# Editing a minibinder against a bacterial DUF3224 protein

The starting design is a 63-residue minibinder that lays a strand and a helix against a bacterial DUF3224 domain-containing protein. All structures and binding effects described here are computed predictions rather than measurements.

Target sequence: MAAPASEPPPPSTPTTAAVTQDRTARGVFELRLTAQPPQAGEAPAQPARTLIHKQFRGDLDASSAGQMLSFRSATPGSAGYVAMERVEGRLAGRSGSFALMHLGEMTRGAPRLSVRVVPDSGTGELSGLSGDMTIEARDGQHVYVFTYRLPGE

Starting design: QFPNFTFNFSGMSPEDFQEFLQEFLKRFREENRDDDDDDDDDEREAEAFAELLILAYEFSPMI

In silico complex, binder last:
């Protein structure tokens, strides 16, 4: 049998403070993009640089500021971006700040996105925060789902 | 240097974006029209700005 009928008793109680459980924060955000065109005479228009500002609402009640670099290839619908943004406010009532890093891809129209907490970027009540975020556009709104972890939770 | 321009593309259809882009570039060219002798530099800047805006629009749903 691949699984025994019972398991042995656990060893002496381990410290449960080392167990970190996933939490979910949900909501929407407003996005504002600020163009940063190259100066006159600069050779490549790409990578393009764009400033990002967000107002998160919902379980994450915060604002953010960041920057994006992006590049479009010669193939229609194919492009990539990277971004960094600093988020400041409240996450499920906990005050602090953290940073998110983005890697986004479009391959002939098909999107792929990774958004993750920059390691050890949490401050205040968010110290030790880790996690990842999904983002979808729905009915003209950005909808996020932030899966996160805090130490001893 | 050019002023920063802030955009919100949420819910904007491709057709509405094309109209926005054309109007934006028309105004951009008009505002920069007599700044110097080199109109080719102004057109290259407008084209670079258009590429930036297209990228921002295309990625807007996932940023």
């Amino acid at each position: 049998m691949a699984a025994p009928a019972s398991e042995p008793p656990p060893p002496s109680t381990p410290t449960t403070a080392a167990v970190t459980q996933d939490r979910t924060a949900r909501g929407v955000f407003e996005l504002r993009l600020t163009a940063q065109p190259p100066q006159a005479g600069e050779a490549p228009a790409q990578p393009a640089r764009t400033l990002i500002h967000k107002q998160f609402r919902g379980d994450l009640d915060a604002s953010s500021a960041g920057q994006m670099l992006s590049f479009r290839s010669a193939t229609p619908g194919s492009a990539g971006y990277v971004a960094m943004e600093r988020v400041e406010g409240r996450l499920a009532g906990r005050s602090g700040s953290f940073a998110l890093m983005h890697l986004g891809e479009m391959t002939r129209g098909a999107p792929r996105l990774s958004v993750r907490v920059v390691p050890d970027s949490g401050t205040g009540e968010l110290s030790g925060l880790s996690g990842d975020m999904t983002i979808e556009a729905r009915d003209g709104q950005h909808v996020y789902v932030f899966t996160y972890r805090l130490p001893g939770e | 240097q050019f002023p920063n321009f802030t955009f919100n593309f949420s819910g904007m259809s491709p057709e509405d974006f094309q109209e926005f882009l054309q109007e934006f570039l028309k105004r951009f060219r008009e505002e920069n029209r007599d700044d110097d002798d080199d109109d080719d530099d102004d057109e290259r800047e407008a084209e670079a700005f258009a590429e930036l805006l297209i990228l921002a629009y295309e990625f807007s749903p996932m940023i």

The binder's strand pairs with a target strand, F5 and F7 making backbone hydrogen bonds to target A35 and L33. Along the binder's second helix, F49 and L52 rest near target A35, L55 lies against target S70, F71 and R72, and F59 and M62 meet target Y81. The binder's last residue, I63, nestles among target L31, I52, M68 and Y81.

## Design 1

What does L55Y+I63M do to the starting design?

Computed binding goes down sharply, so the start remains the running best. Binder Y55 leaves target S70 and F71 for Q46 and A48, while binder M63 trades target L31 for L33. Binder M62 also loses its backbone hydrogen bond to target Y81. The bulky ring or the flexible methionine may unsettle this end of the helix.

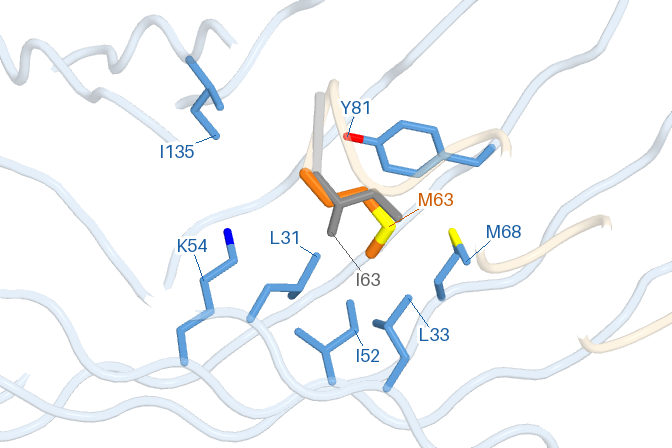
I63M among target L31, L33, M68 and Y81, with the old side chain gray, the new one orange and target residues blue. The close-ups each come from a single predicted structure, whose polar contacts are dashed; the discussion ignores those that don't recur across predictions.

## Design 2

How does E45D+L52E fare?

The predicted effect is about neutral, and neither edit is kept. The shorter binder D45 loses a hydrogen bond to the backbone of target A40. Binder E52 gains one to the backbone of target Q36 while still touching target A35 and A48. These changes may offset each other, or both may matter little.

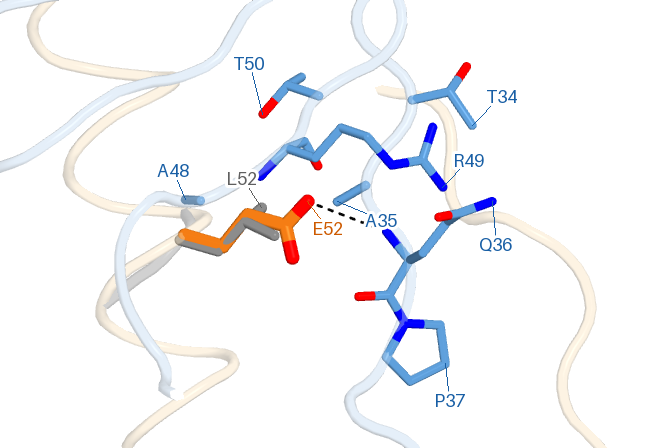
L52E beside target A35, Q36 and A48.

## Design 3

What happens with N4P+F59L?

Computed binding hardly moves, and the start stays in place. Binder P4 cannot make asparagine's hydrogen bond to target Q36. Binder L59 keeps target Y81 but gives up the ring's contacts with target S70, A79, G80 and M106. The contacts do not explain why these losses cost so little.

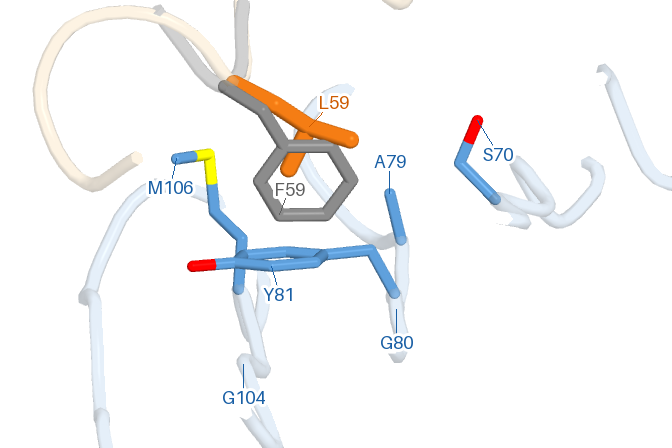
F59L with target S70, A79, Y81 and M106.

## Design 4

Does F49V+M62L change the picture?

The pair is predicted to destabilize the complex and is dropped. Binder V49 no longer reaches target A35 and P37. Binder L62 retains target P111 but loses Y81, G104 and L113. Both replacements remain hydrophobic, which suggests that reach and shape matter at one or both sites.

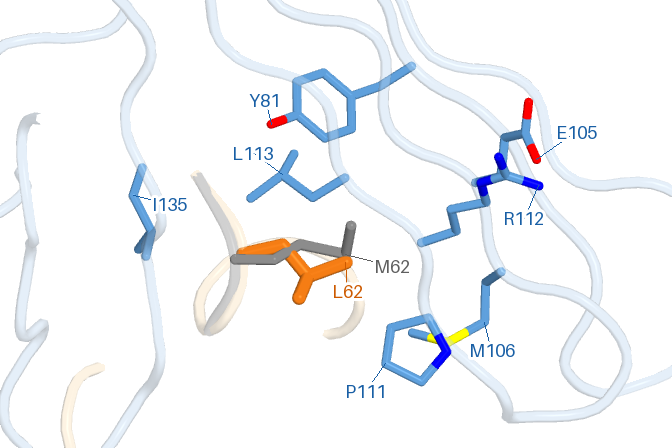
M62L near target Y81, P111 and L113.

## Design 5

What comes of T6I+F59A?

The predicted effect is negative, leaving the running best unchanged. Binder I6 still touches target R32 but lacks the hydroxyl for a hydrogen bond to target T34. Binder A59 touches target M68 and Y81, yet vacates most of the patch that phenylalanine covers. Either loss could be responsible.

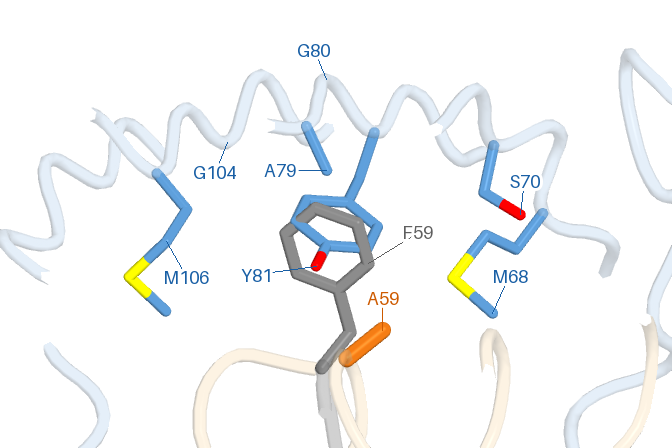
F59A with target M68, S70, Y81 and M106.

## Design 6

How does the complex respond to E51D+L52Q+M62N?

Computed binding goes down a long way, and the edits are discarded. Binder D51 keeps the salt bridge to target R72 but leaves Q46, and binder Q52 bonds to the backbone of target Q36 but leaves A35. Binder N62 preserves its backbone bond to target Y81 while shedding methionine's packing. A short polar group in that largely nonpolar site is a plausible cause, though it is not tested alone.

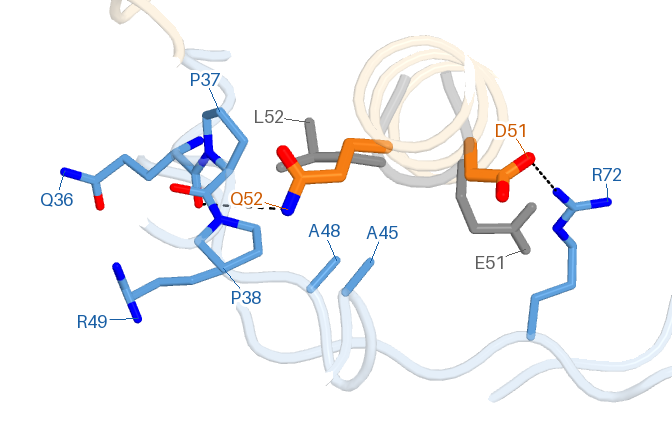
L52Q+E51D near target Q36, A48 and R72.

## Design 7

Where does N8E+F49L lead?

It is predicted to destabilize the complex, so the start holds. Binder E8 brings a negative charge close to target E30, and binder L49, like valine before it, has no lasting contact with the target. Repulsion, the missing ring or both may outweigh a new backbone hydrogen bond between binder G11 and target G140.

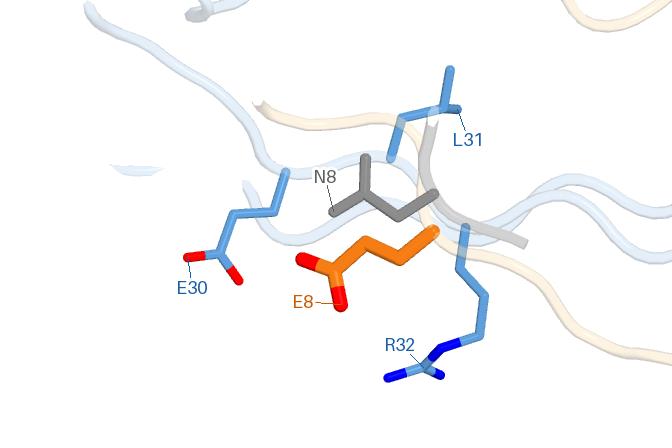
N8E alongside target E30, L31 and R32.

## Design 8

What is the effect of F9A+F24Y+L52D?

Computed binding goes up, and all three edits enter the new running best. Binder A9 still touches target L33 and now also meets target L31, adding a backbone hydrogen bond. Neighbouring binder S10 gains hydrogen bonds to target H142 and the backbone of target F29 and L31. Removing the ring may let this loop settle closer and extend the strand pairing.

Binder Y24 makes no stable target contact, binder D52 retains only target A48, and binder E51 loses its salt bridge to target R72. The loop is thus the likeliest source of the gain, though no edit is isolated.

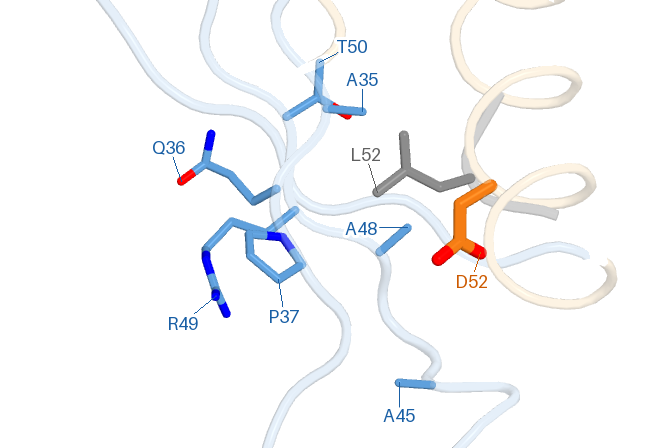
L52D beside target A35, Q36 and A48.

## Design 9

What does A48F+I63W do to this running best?

The predicted effect is strongly negative, and neither edit survives. Binder F48 touches target P44, just as alanine does. Binder W63 keeps isoleucine's neighbours, but the backbone bond from binder M62 to target Y81 disappears. Tryptophan may crowd the pocket, although the contacts say little about why the drop is so large.

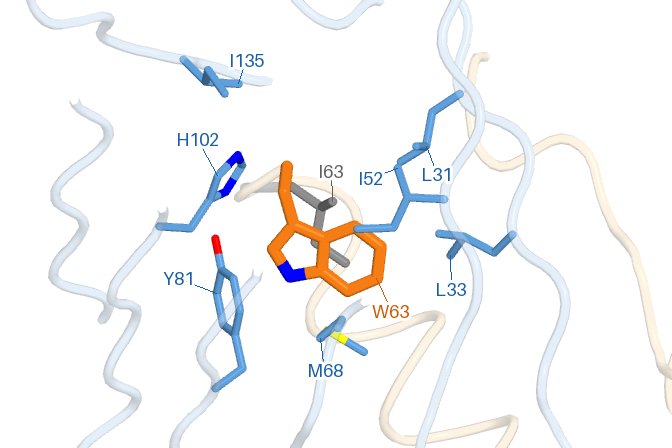
I63W among target L31, L33, I52, M68 and Y81.

## Design 10

How does F7Q+L55V+I63F compare?

Computed binding goes down steeply, and the design is set aside. Its placement on the target is too uncertain for new contacts to be read. In the running best, binder F7 lies against target L33, binder L55 against target F71 and its neighbours, and binder I63 in the pocket by target M68. Altering these hydrophobic contacts together may disturb too much of the fit.

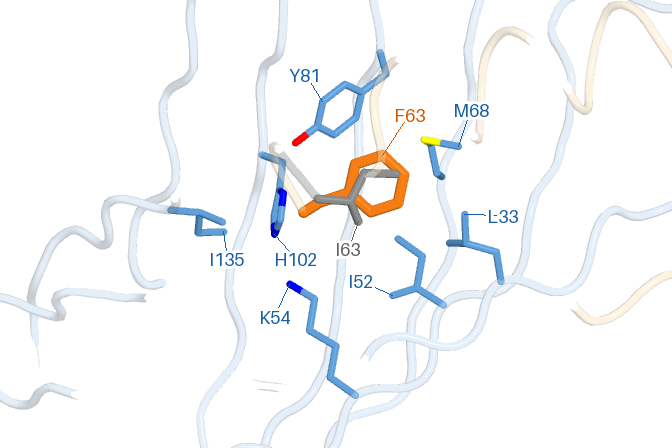
I63F with target L33, I52, M68 and Y81.

## Design 11

What follows from F2L+S10D?

The pair is predicted to stabilize the complex and is carried forward. Binder D10 keeps hydrogen bonds to target H142 and the L31 backbone, loses the one to target F29, and now rests against target E30. Binder L2 holds target P37 but releases P38, while binder N4 gains packing against target Q36. Aspartate may be a stronger hydrogen-bond partner here than serine, but the contacts do not settle which edit helps.

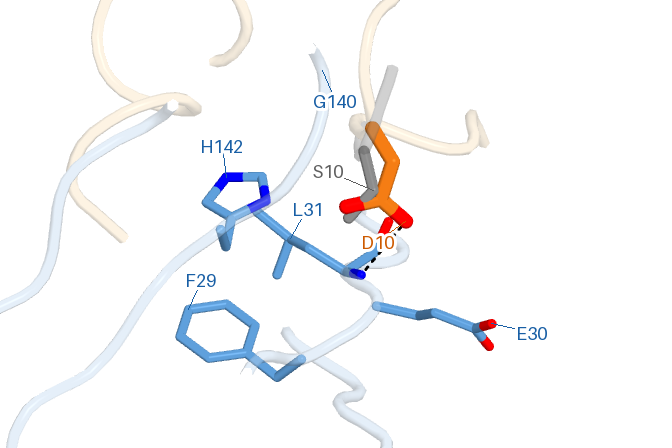
S10D near target F29, E30, L31 and H142.

## Design 12

Does N4P+E58D make a difference?

Computed binding stays about level, so the running best stands. Binder P4 exchanges target T34 and Q36 for P37. Binder D58, though shorter than glutamate, still forms the salt bridge to target R72, suggesting that either acid can serve.

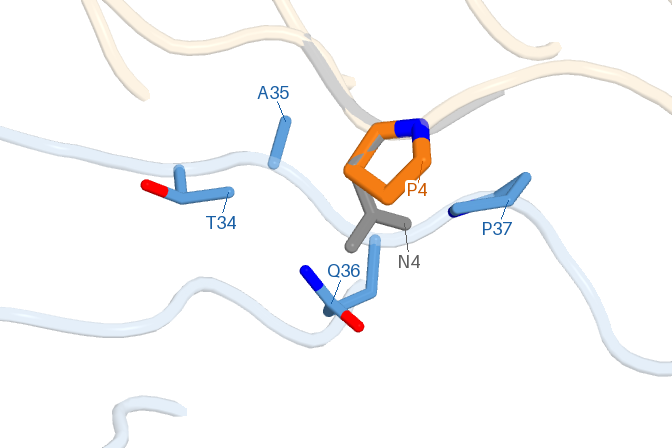
N4P alongside target T34, Q36 and P37.

## Design 13

What about F49Y+D52E+S60E?

This set is predicted to destabilize the complex greatly and is rejected. Binder Y49 adds contact with target P38 and a hydrogen bond to the target A35 backbone. Binder E52 stays on target A48, and binder E60 adds a hydrogen bond to target H142. These contacts do not explain the result; one possibility is that stripping water from the polar groups costs more than their bonds repay.

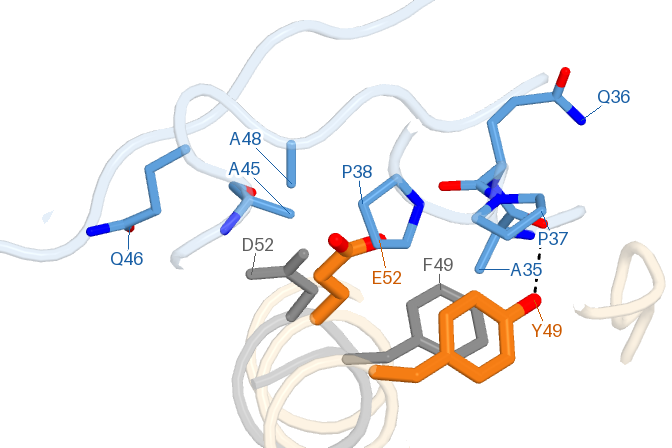
F49Y+D52E with target A35, P37, P38 and A48.

## Design 14

How does L53P+L55I turn out?

The predicted effect is negative, and both edits are left behind. Binder P53 still touches target A35, and binder I55 still meets target S70, F71 and R72. Binder E51 regains its salt bridge to target R72, but binder F49 slips from target A35 and Q36 toward P38. Proline disrupts helices and isoleucine suits them less than leucine, so the helix may be distorted.

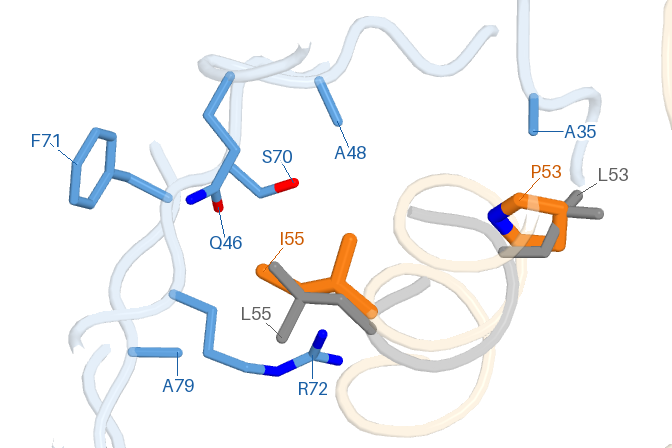
L55I+L53P near target A35, S70, F71 and R72.

## Design 15

What results from N4P+N8E?

No appreciable change in binding is predicted, and the pair is not adopted. Binder P4 again shifts to target P37. Binder E8 forms a salt bridge with target R32, which asparagine only grazes, whereas in design 7 it sits near target E30. The new bridge seems to add little, perhaps because water competes for both charges.

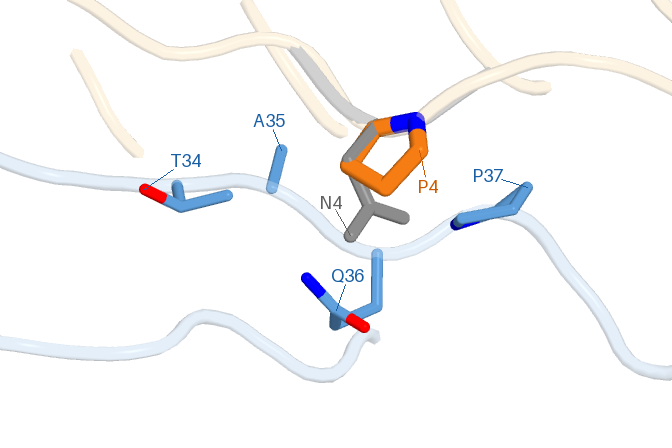
N4P with target T34, A35, Q36 and P37.

## Design 16

What does L53I+I63L bring?

Computed binding goes up, making this the running best. Binder I53 only brushes target A35, where leucine makes fuller contact. Binder L63 keeps target L33, M68 and Y81 and its backbone bond to target K54, but loses target L31 and I52. The contacts do not account for the gain, though leucine may fit the pocket with less strain.

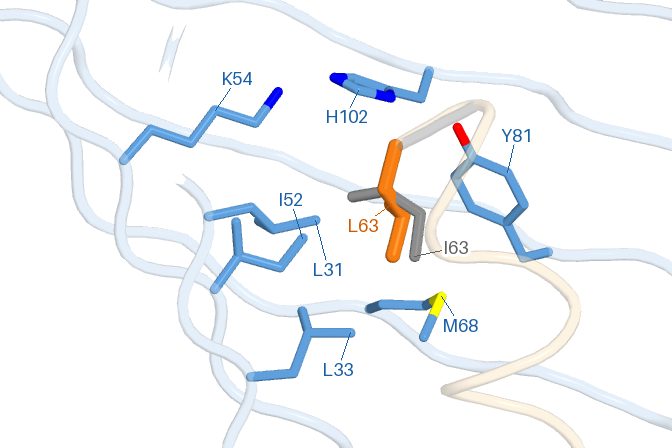
I63L among target L33, K54, M68 and Y81.

## The final design

Design 16 is the best overall. It carries F2L+F9A+S10D+F24Y+L52D+L53I+I63L, with computed binding far above the start and a confidently predicted interface.

Final sequence: QLPNFTFNADGMSPEDFQEFLQEYLKRFREENRDDDDDDDDDEREAEAFAEDIILAYEFSPML

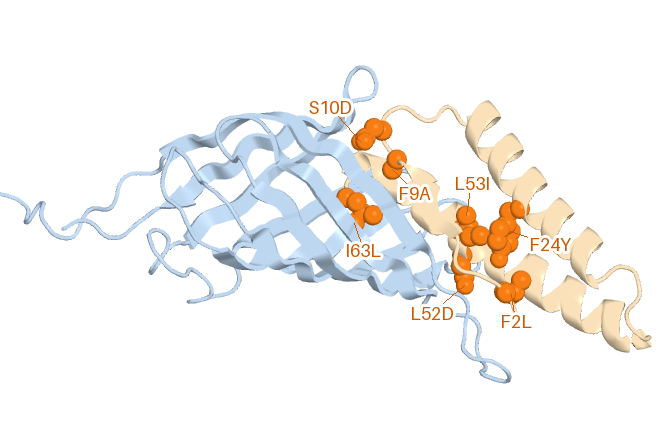
The whole final complex, with the target pale blue, the binder pale orange and side chains that differ from the start as orange spheres.

## What does this target want from a binder?

Every design combines edits, so preferences at single positions are inferences. The predictions favor backbone pairing from binder F5, F7 and A9 to target A35, L33 and L31. A small side chain at binder position 9 appears to suit that pairing, followed by a hydrogen-bonding residue such as D10 facing target H142.

Along the binder's helix, they favor hydrophobic side chains of particular shapes: F49 over target A35 to P37, L55 against target S70 to R72, and the long M62 between target Y81 and L113. Binder position 59 accepts phenylalanine or leucine, and position 63 does best with leucine or isoleucine. Either acid at binder position 58 pairs with target R72, while binder positions 4 and 52 appear to tolerate some variety.

The predictions argue against aromatic residues or methionine at binder position 63, shorter side chains at 49 or 62, alanine at 59, and proline at 53. Designs that replace binder L55 or introduce Y49 also lose computed binding. Extra hydrogen bonds and salt bridges are no guarantee of a predicted gain: the favored designs extend the backbone pairing while keeping the main hydrophobic contacts in place.